# Nanobody replacements against a DUF2764 protein

The target is a DUF2764 domain-containing protein from unclassified Spirochaetota.

Target sequence: MSNYYFAVSSLPYLSYDMEKIPPMEYFLKLCREHASGNDYDLIKSAIIDDCEQKVTSSGILIKWYTWERNLRNKLVILRARKKGEDPENYFRPNPDLYVYDRIAQEAFQENSPLAAENLLNRERWSYLDTLELGHYFDTDKLVIYYLKLQLLWRKMNFDREKGMERYNEIVEKFSSEDFPREDNINQG

Starting nanobody, numbered sequentially along the chain: QVQLVESGGGLVQAGGSLRLSCAASGITFSFSNMAWYRQDPGKQRALVARINGFGITNYDDSVKGRFTISRDNAKNTVHLQMNSLKPEDTAVYYCNAQDQFTGEEYWGQGTQVTVSS

Predicted starting complex, target first:
């Protein structure tokens, strides 16, 4: 039976709003040093966004991927309806997808891509917290830790990307107001 | 600037004891995972003992019951009490610190421990 008391206690506590996020390479190195080869392979295989990833030995990853896939399927349905397309062109949803309706509708109604993504990431975090119940120093604790860590880095990278896009939009608007078009072709 | 300074190495007869010390500066010591490693000539460094910021310890099987790692957060020091030394404990011993939040890893210069038969 795997017990990773030292490894788990040596890692910082993760909170959704933390400013300094541990590097994923640090976490994986610590796991490689402490975990059995089989457990390390399992932990490393956890992917936050791959709902088609199949994990035959991990009940926790099956639950995570099922939840994430159902959420994504609901979002596909809402996007198709907004475009006037038939959602069945993409995927026949699970009959019980109504459980995800609130989350998907709230995210879909947000005014900005940043706000929508932040809402979805808070729900992902909340579900990971639910999965973590009863897991303290076992392999599943490390799997959930890695999923949470990936979510934090995804959130940080998304915020940086959208911030840079907003900055570039402001700079481009200022530049186009100043100059005529005919003299700007590839003059670098 | 991070500095780890080992002391306490030397020559000792088999069955004897040594106490290694590592003084750390330039790190947030209470949030650092501290360790001792040792290296035989021509081999990779091998873990001897670890102690995290909460004082929880982990030992290599070859030293359990003989070596004790401890830390003093007030003095920013980590210690390795080595008892019942054997000739196979002869190595250069290195202090290691790893920042709990960044994963940045720091090494001391090493101190020689020699156990004569």
């Amino acid at each position: 039976m795997s017990n990773y008391y030292f490894a788990v206690s040596s890692l910082p506590y993760l909170s959704y709003d933390m400013e300094k996020i541990p590097p994923m390479e640090y976490f994986l190195k610590l796991c490689r040093e402490h975990a059995s080869g089989n457990d390390y392979d399992l932990i490393k295989s956890a992917i936050i966004d791959d709902c088609e990833q199949k994990v035959t030995s991990s009940g926790i990853l099956i639950k995570w991927y099922t939840w994430e896939r159902n959420l994504r399927n609901k979002l596909v349905i809402l996007r198709a309806r907004k475009k006037g397309e038939d959602p069945e062109n993409y995927f026949r949803p699970n009959p019980d997808l109504y459980v995800y309706d609130r989350i998907a509708q709230e995210a879909f109604q947000e005014n900005s891509p940043l706000a929508a993504e932040n809402l979805l990431n808070r729900e992902r975090w909340s579900y990971l917290d639910t999965l973590e119940l009863g897991h303290y120093f076992d392999t599943d604790k490390l799997v959930i830790y890695y999923l949470k860590l990936q979510l934090l880095w995804r959130k940080m990278n998304f915020d940086r990307e959208k911030g840079m896009e907003r900055y570039n939009e402001i700079v481009e608007k200022f530049s186009s107001e100043d100059f005529p078009r005919e003299d700007n072709i590839n003059q670098g | 600037q991070v500095q780890l300074v080992e002391s306490g190495g030397g020559l000792v007869q088999a069955g004897g004891s040594l106490r290694l010390s590592c003084a750390a500066s330039g790190i947030t010591f209470s949030f650092s995972n501290m360790a001792w490693y040792r290296q035989d000539p021509g081999k990779q460094r091998a873990l001897v003992a670890r102690i995290n910021g909460f004082g929880i310890t982990n030992y290599d099987d070859s030293v359990k019951g003989r070596f004790t790692i401890s830390r003093d957060n007030a003095k920013n020091t980590v210690h390795l009490q080595m008892n019942s030394l054997k000739p196979e404990d002869t190595a250069v011993y290195y202090c290691n610190a790893q920042d709990q939040f960044t994963g940045e890893e720091y090494w001391g210069q090493g101190t020689q421990v020699t156990v004569s038969s």

All structures here are predicted, and every verdict on binding is computed from their interfaces rather than measured.

## 1. What does G103V do in CDR3?

G103V is predicted to be deleterious. The nanobody's G103 only grazes the target's Y26, and with valine there the model cannot place the nanobody with confidence. A side chain that branches so near the backbone may fit this loop poorly. The starting design remains the running best.

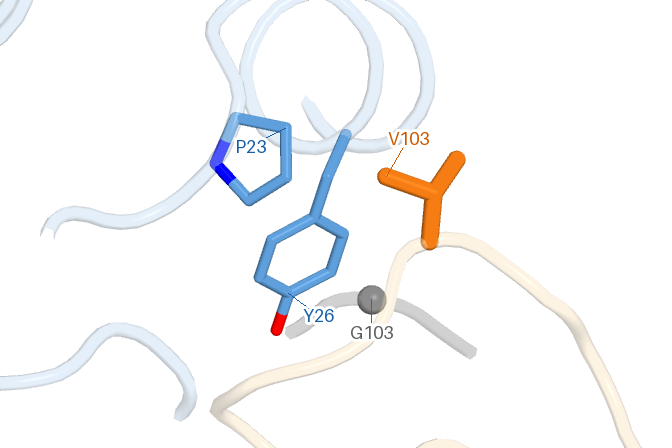
G103V laid onto the earlier design's pose near target P23 and Y26, with the old side chain gray, the new one orange and target residues blue. Each close-up shows one of several predicted models, with close polar atoms joined by dashes; the description keeps to bonds found in a majority of the models.

## 2. How does T102D fare next door?

The model rates T102D as neutral, and it is not kept. Threonine brushes the target's K20, P23 and Y26, while aspartate brushes only P23. Elsewhere, nanobody Q100 gains packing against target Y26, but nanobody N33 loses its hydrogen bond to the backbone of target S10, and nanobody E105 comes close to the like-charged target E33. These shifts may roughly cancel.

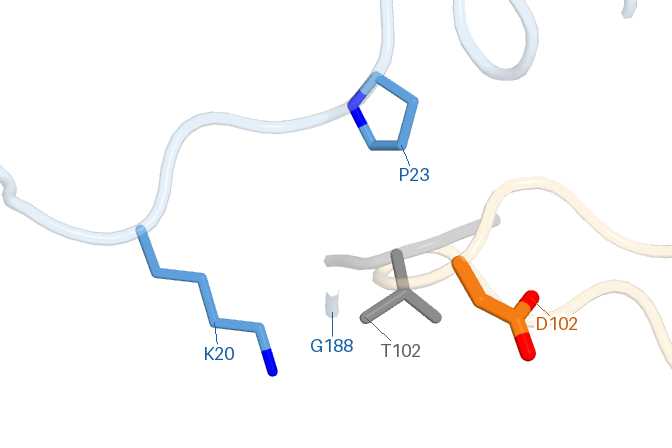
T102D with target K20, P23 and G188.

## 3. What happens with F54G in CDR2?

With F54G, the nanobody is less likely to bind, by the model. F54 makes only glancing contact with the target's S9, and glycine has no consistent contact at all. So small a loss hardly explains the result, though glycine's flexibility might loosen the loop. F54 stays.

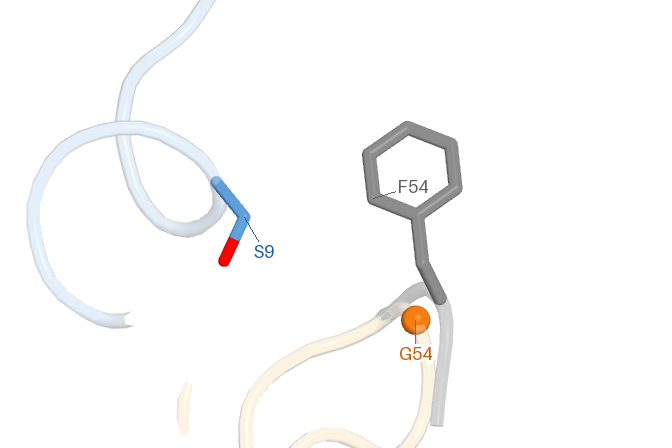
F54G with target S9.

## 4. What about F54Y+G103E?

F54Y+G103E underperforms in silico and is dropped. The original residues lightly touch the target, F54 at S9 and G103 at Y26, and the variant has no reliable docking to compare. One replacement adds a hydroxyl to CDR2 and the other a negative charge to CDR3, but their effects cannot be separated.

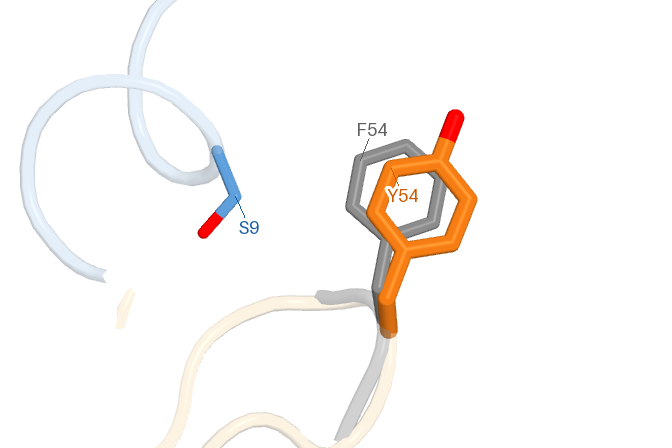
F54Y laid onto the earlier design's pose, with target S9.

## 5. Where does N33D take CDR1?

N33D is predicted to be damaging, so asparagine stays. The nanobody's N33 hydrogen bonds to the backbone of target S10, whereas the aspartate variant's position on the target is uncertain. Aspartate has nearly the same shape but is charged and cannot donate a hydrogen bond from its side chain, and either difference could matter against a backbone.

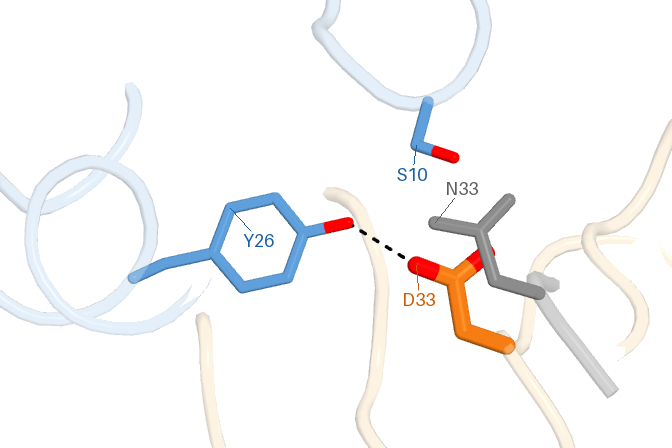
N33D with target S10 and Y26.

## 6. How does G103L compare?

G103L is predicted to be deleterious and is set aside. As with valine, glycine's faint contact with target Y26 gives way to a complex the model is unsure of. Leucine branches farther from the backbone, so early branching cannot be the whole story. Aliphatic bulk does not appear to help here.

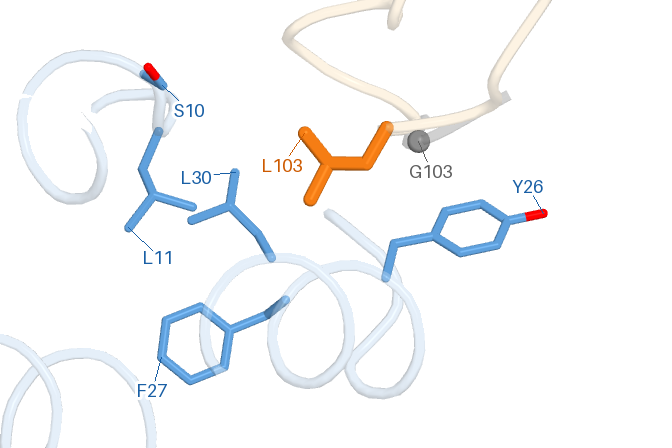
G103L with target S10, L11, Y26, F27 and L30.

## 7. What is the effect of D99S?

D99S leaves the nanobody far less likely to bind, by the model, and is discarded. D99, in CDR3, scarcely reaches the target's Y26, yet serine leaves no trustworthy binding arrangement. Direct contacts do not account for this. The aspartate may instead help hold the loop in shape.

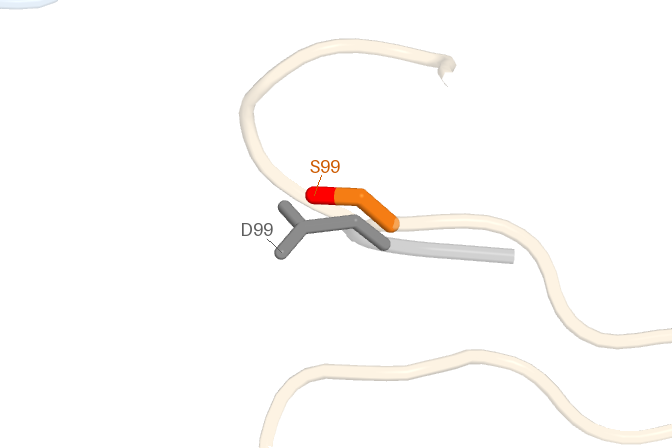
D99S, with no target residue close enough to be drawn.

## 8. What does R50L do in CDR2?

R50L is predicted to be strongly damaging, so arginine stays. The nanobody's R50 lies against the target's F6 and H34 and hydrogen bonds to H34. With leucine, the model finds no convincing placement. Leucine is hydrophobic, which should suit F6, but its shorter, forked side chain may fill this space poorly.

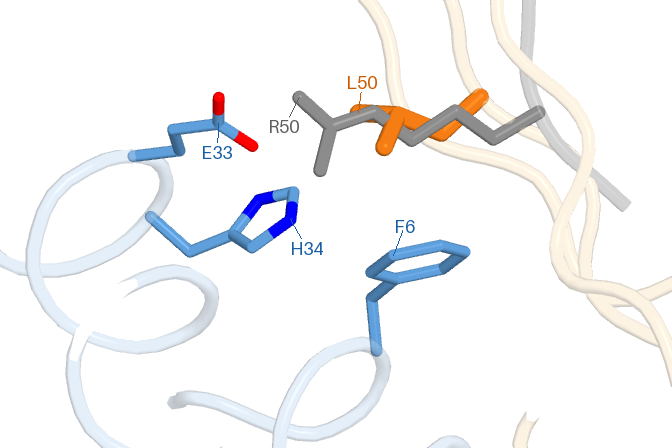
R50L with target F6, E33 and H34.

## 9. How does D99N play out?

D99N underperforms badly in silico and is not carried forward. Again, a residue with only marginal contact to target Y26 is replaced and the docking becomes unreliable. Asparagine keeps aspartate's size but drops its charge. Together with the serine result, this suggests that the carboxylate itself matters, perhaps within the nanobody.

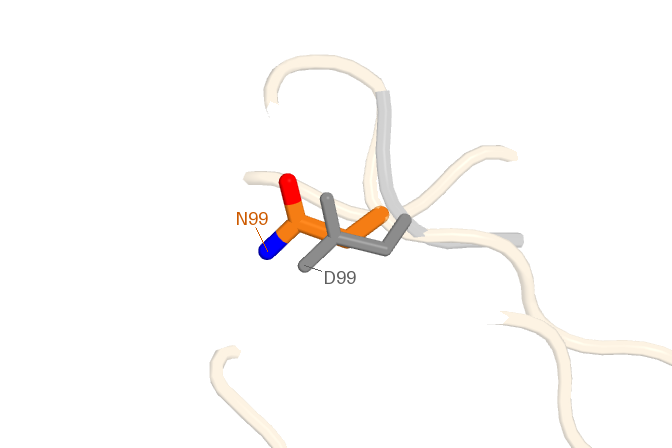
D99N, with no target residue close enough to be drawn.

## 10. What comes of R50W?

R50W is predicted to be tolerated, with no clear gain, so the running best is unchanged. Tryptophan gives up arginine's hydrogen bond to target H34, but still packs against F6 and H34 and also reaches L30. The nanobody gains hydrogen bonds from Y37 to target K29 and from N58 to target H34. A positive charge at position 50 therefore seems dispensable if the side chain covers this largely nonpolar patch.

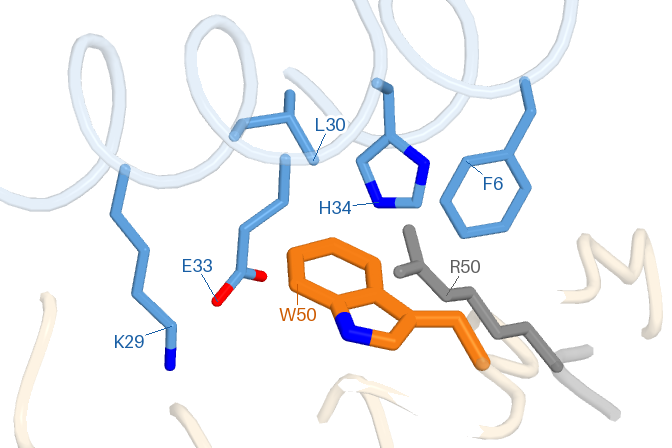
R50W with target F6, K29, L30, E33 and H34.

## 11. What about the neighboring I51R?

The model finds I51R severely deleterious, and isoleucine stays. I51 has only a trace of contact with target F6, and the arginine variant cannot be docked with any certainty. This position usually points into a nanobody's core, so a buried charge might disturb the support for CDR2.

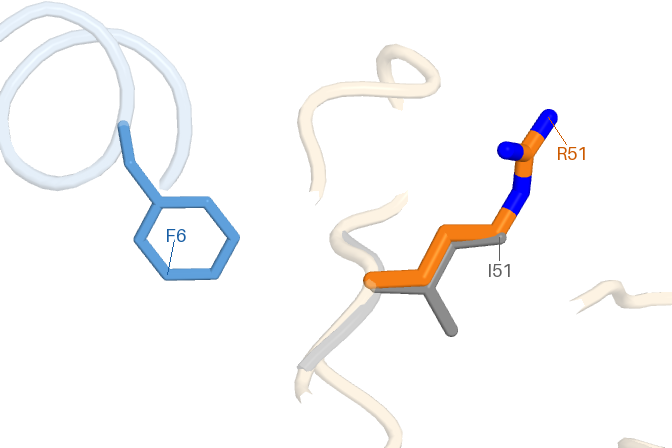
I51R laid onto the earlier design's pose, with target F6.

## 12. What does G103Y do?

G103Y is predicted to be beneficial and becomes the running best. Where glycine just skims target Y26, tyrosine packs against P12, P22, P23 and Y26. Flat aromatic rings stack well on prolines, which may explain why tyrosine helps where valine and leucine do not.

The rest of the interface adjusts. The nanobody gains hydrogen bonds from Y37 to target E33, from R50 to that residue's backbone, and from Q100 to the backbone of target S10. Nanobody N33 loses its bond to the S10 backbone, and F101 no longer rests on target P12.

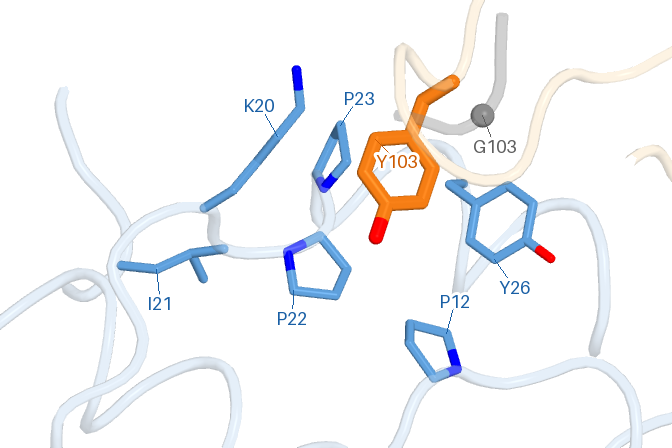
G103Y with target P12, K20, I21, P22, P23 and Y26.

## 13. How does I56V fare in CDR2?

I56V outperforms the running best in silico and joins G103Y. Valine is a carbon smaller than isoleucine, but packs against the same target residues, Y5 and F6. Meanwhile, nanobody R50 gains a hydrogen bond to the backbone of target L30. The smaller side chain may let CDR2 settle more comfortably, though its own contacts offer no clear explanation.

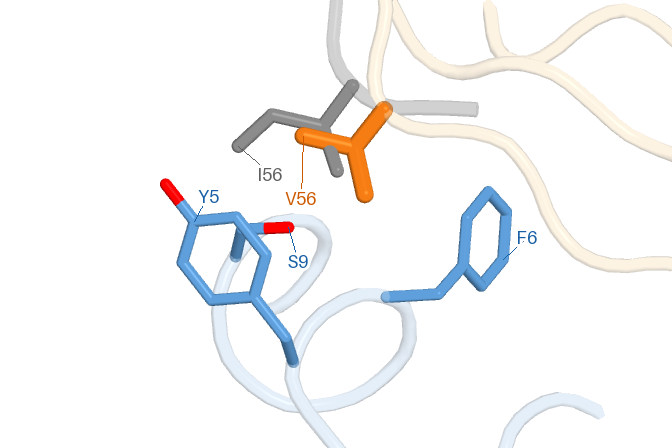
I56V with target Y5, F6 and S9.

## 14. What happens with R50M+Q98Y?

R50M+Q98Y is predicted to be advantageous, and both replacements enter the running best. At this point R50 packs against target F6, hydrogen bonds to the backbones of L30 and E33, and forms a salt bridge with E33. Methionine trades those polar links for packing against F6 and L30. In CDR3, Q98 lies against target Y26, while tyrosine covers both Y26 and P12.

Nanobody N33 recovers its bond to the target's S10 backbone, and both N33 and N52 gain packing against S10. Nanobody F101 loses a backbone hydrogen bond to target K20, and Y103 comes off target Y26. Flexible methionine and aromatic tyrosine plausibly suit these nonpolar surfaces, but neither is tested alone, so the credit belongs to the pair.

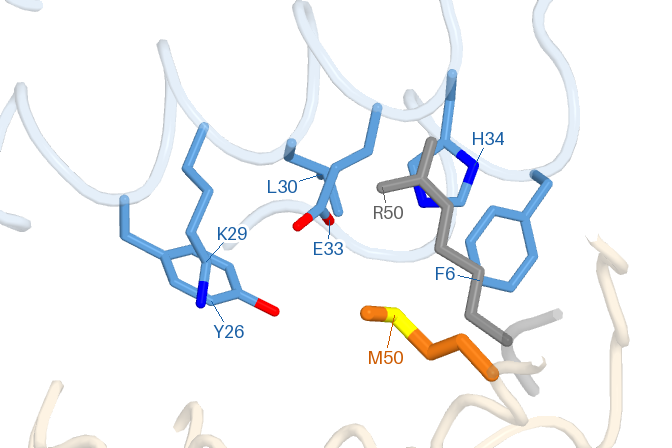
R50M with target F6, Y26, K29, L30, E33 and H34.

## 15. What does N58Q do in CDR2?

N58Q makes no clear difference in silico and is not adopted. Both amides pack against the target's F6 and H34, but the longer glutamine lacks asparagine's hydrogen bond to H34. That bond seems to be expendable while the packing remains.

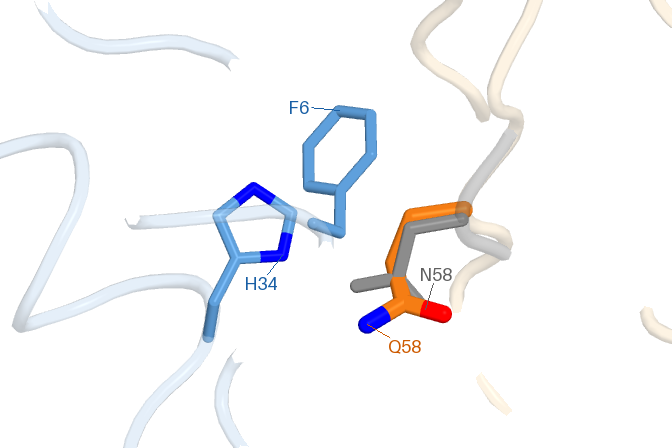
N58Q with target F6 and H34.

## 16. Where does M50R+N52G lead?

M50R+N52G makes the nanobody much less likely to bind, by the model, and the running best stands. M50 packs against target F6 and L30, while N52 packs against target F6 and S10 and hydrogen bonds to S9 and S10. The variant's placement is too uncertain to interpret. Earlier designs accommodate R50, which makes the loss of N52's side chain the likelier cause, although neither replacement is isolated here.

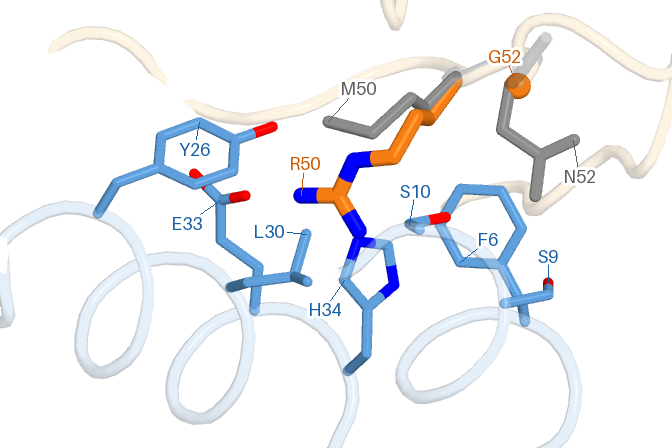
M50R+N52G laid onto the earlier design's pose, with target F6, S9, S10, Y26, L30, E33 and H34.

## What does this target want from a binder?

The best design overall carries R50M+I56V+Q98Y+G103Y. It far outperforms the starting nanobody in silico, and the model is confident in its interface.

Final sequence: QVQLVESGGGLVQAGGSLRLSCAASGITFSFSNMAWYRQDPGKQRALVAMINGFGVTNYDDSVKGRFTISRDNAKNTVHLQMNSLKPEDTAVYYCNAYDQFTYEEYWGQGTQVTVSS

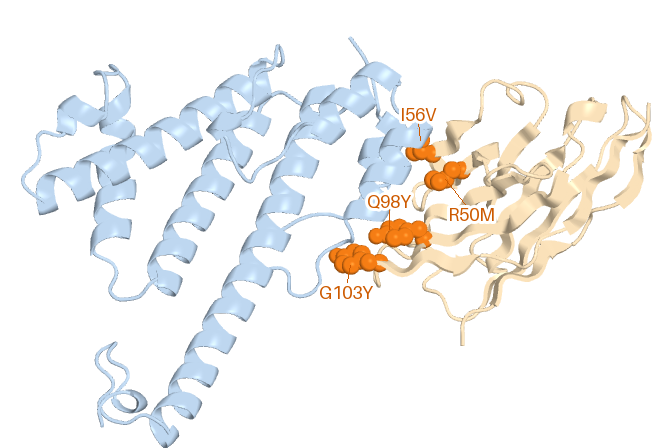
The whole final complex, with the target pale blue, the nanobody pale orange and the side chains that differ from the start as orange spheres.

The predictions favor aromatic side chains in CDR3 against the target's proline-rich loops. Nanobody Y103 covers target P12 and the stretch from K20 to P23, while Y98 lies against target P12 and Y26. On the helices, they favor well-fitted hydrophobic residues in CDR2, with M50 against target F6 and L30, and the compact V56 against target Y5 and F6. Either amide serves at nanobody position 58, beside target F6 and H34.

Near the target's S9 and S10, the modelled interface relies on neutral hydrogen bonders, the nanobody's N33, N52 and Q100. Charged target residues find complementary partners: K20 forms a salt bridge with nanobody E104 and bonds to the backbone of T102, while K29 pairs with nanobody E105. In the framework, Y37 hydrogen bonds to target K29 and E33, and L47 packs against E33. These contacts are features of the final model, and most are not tested individually.

The predictions argue against aspartate at nanobody position 33, leucine at 50, valine or leucine at 103 and, less certainly, glycine at 52. They also favor keeping I51, F54 and D99, whose replacements are predicted to be damaging even though these residues hardly meet the target.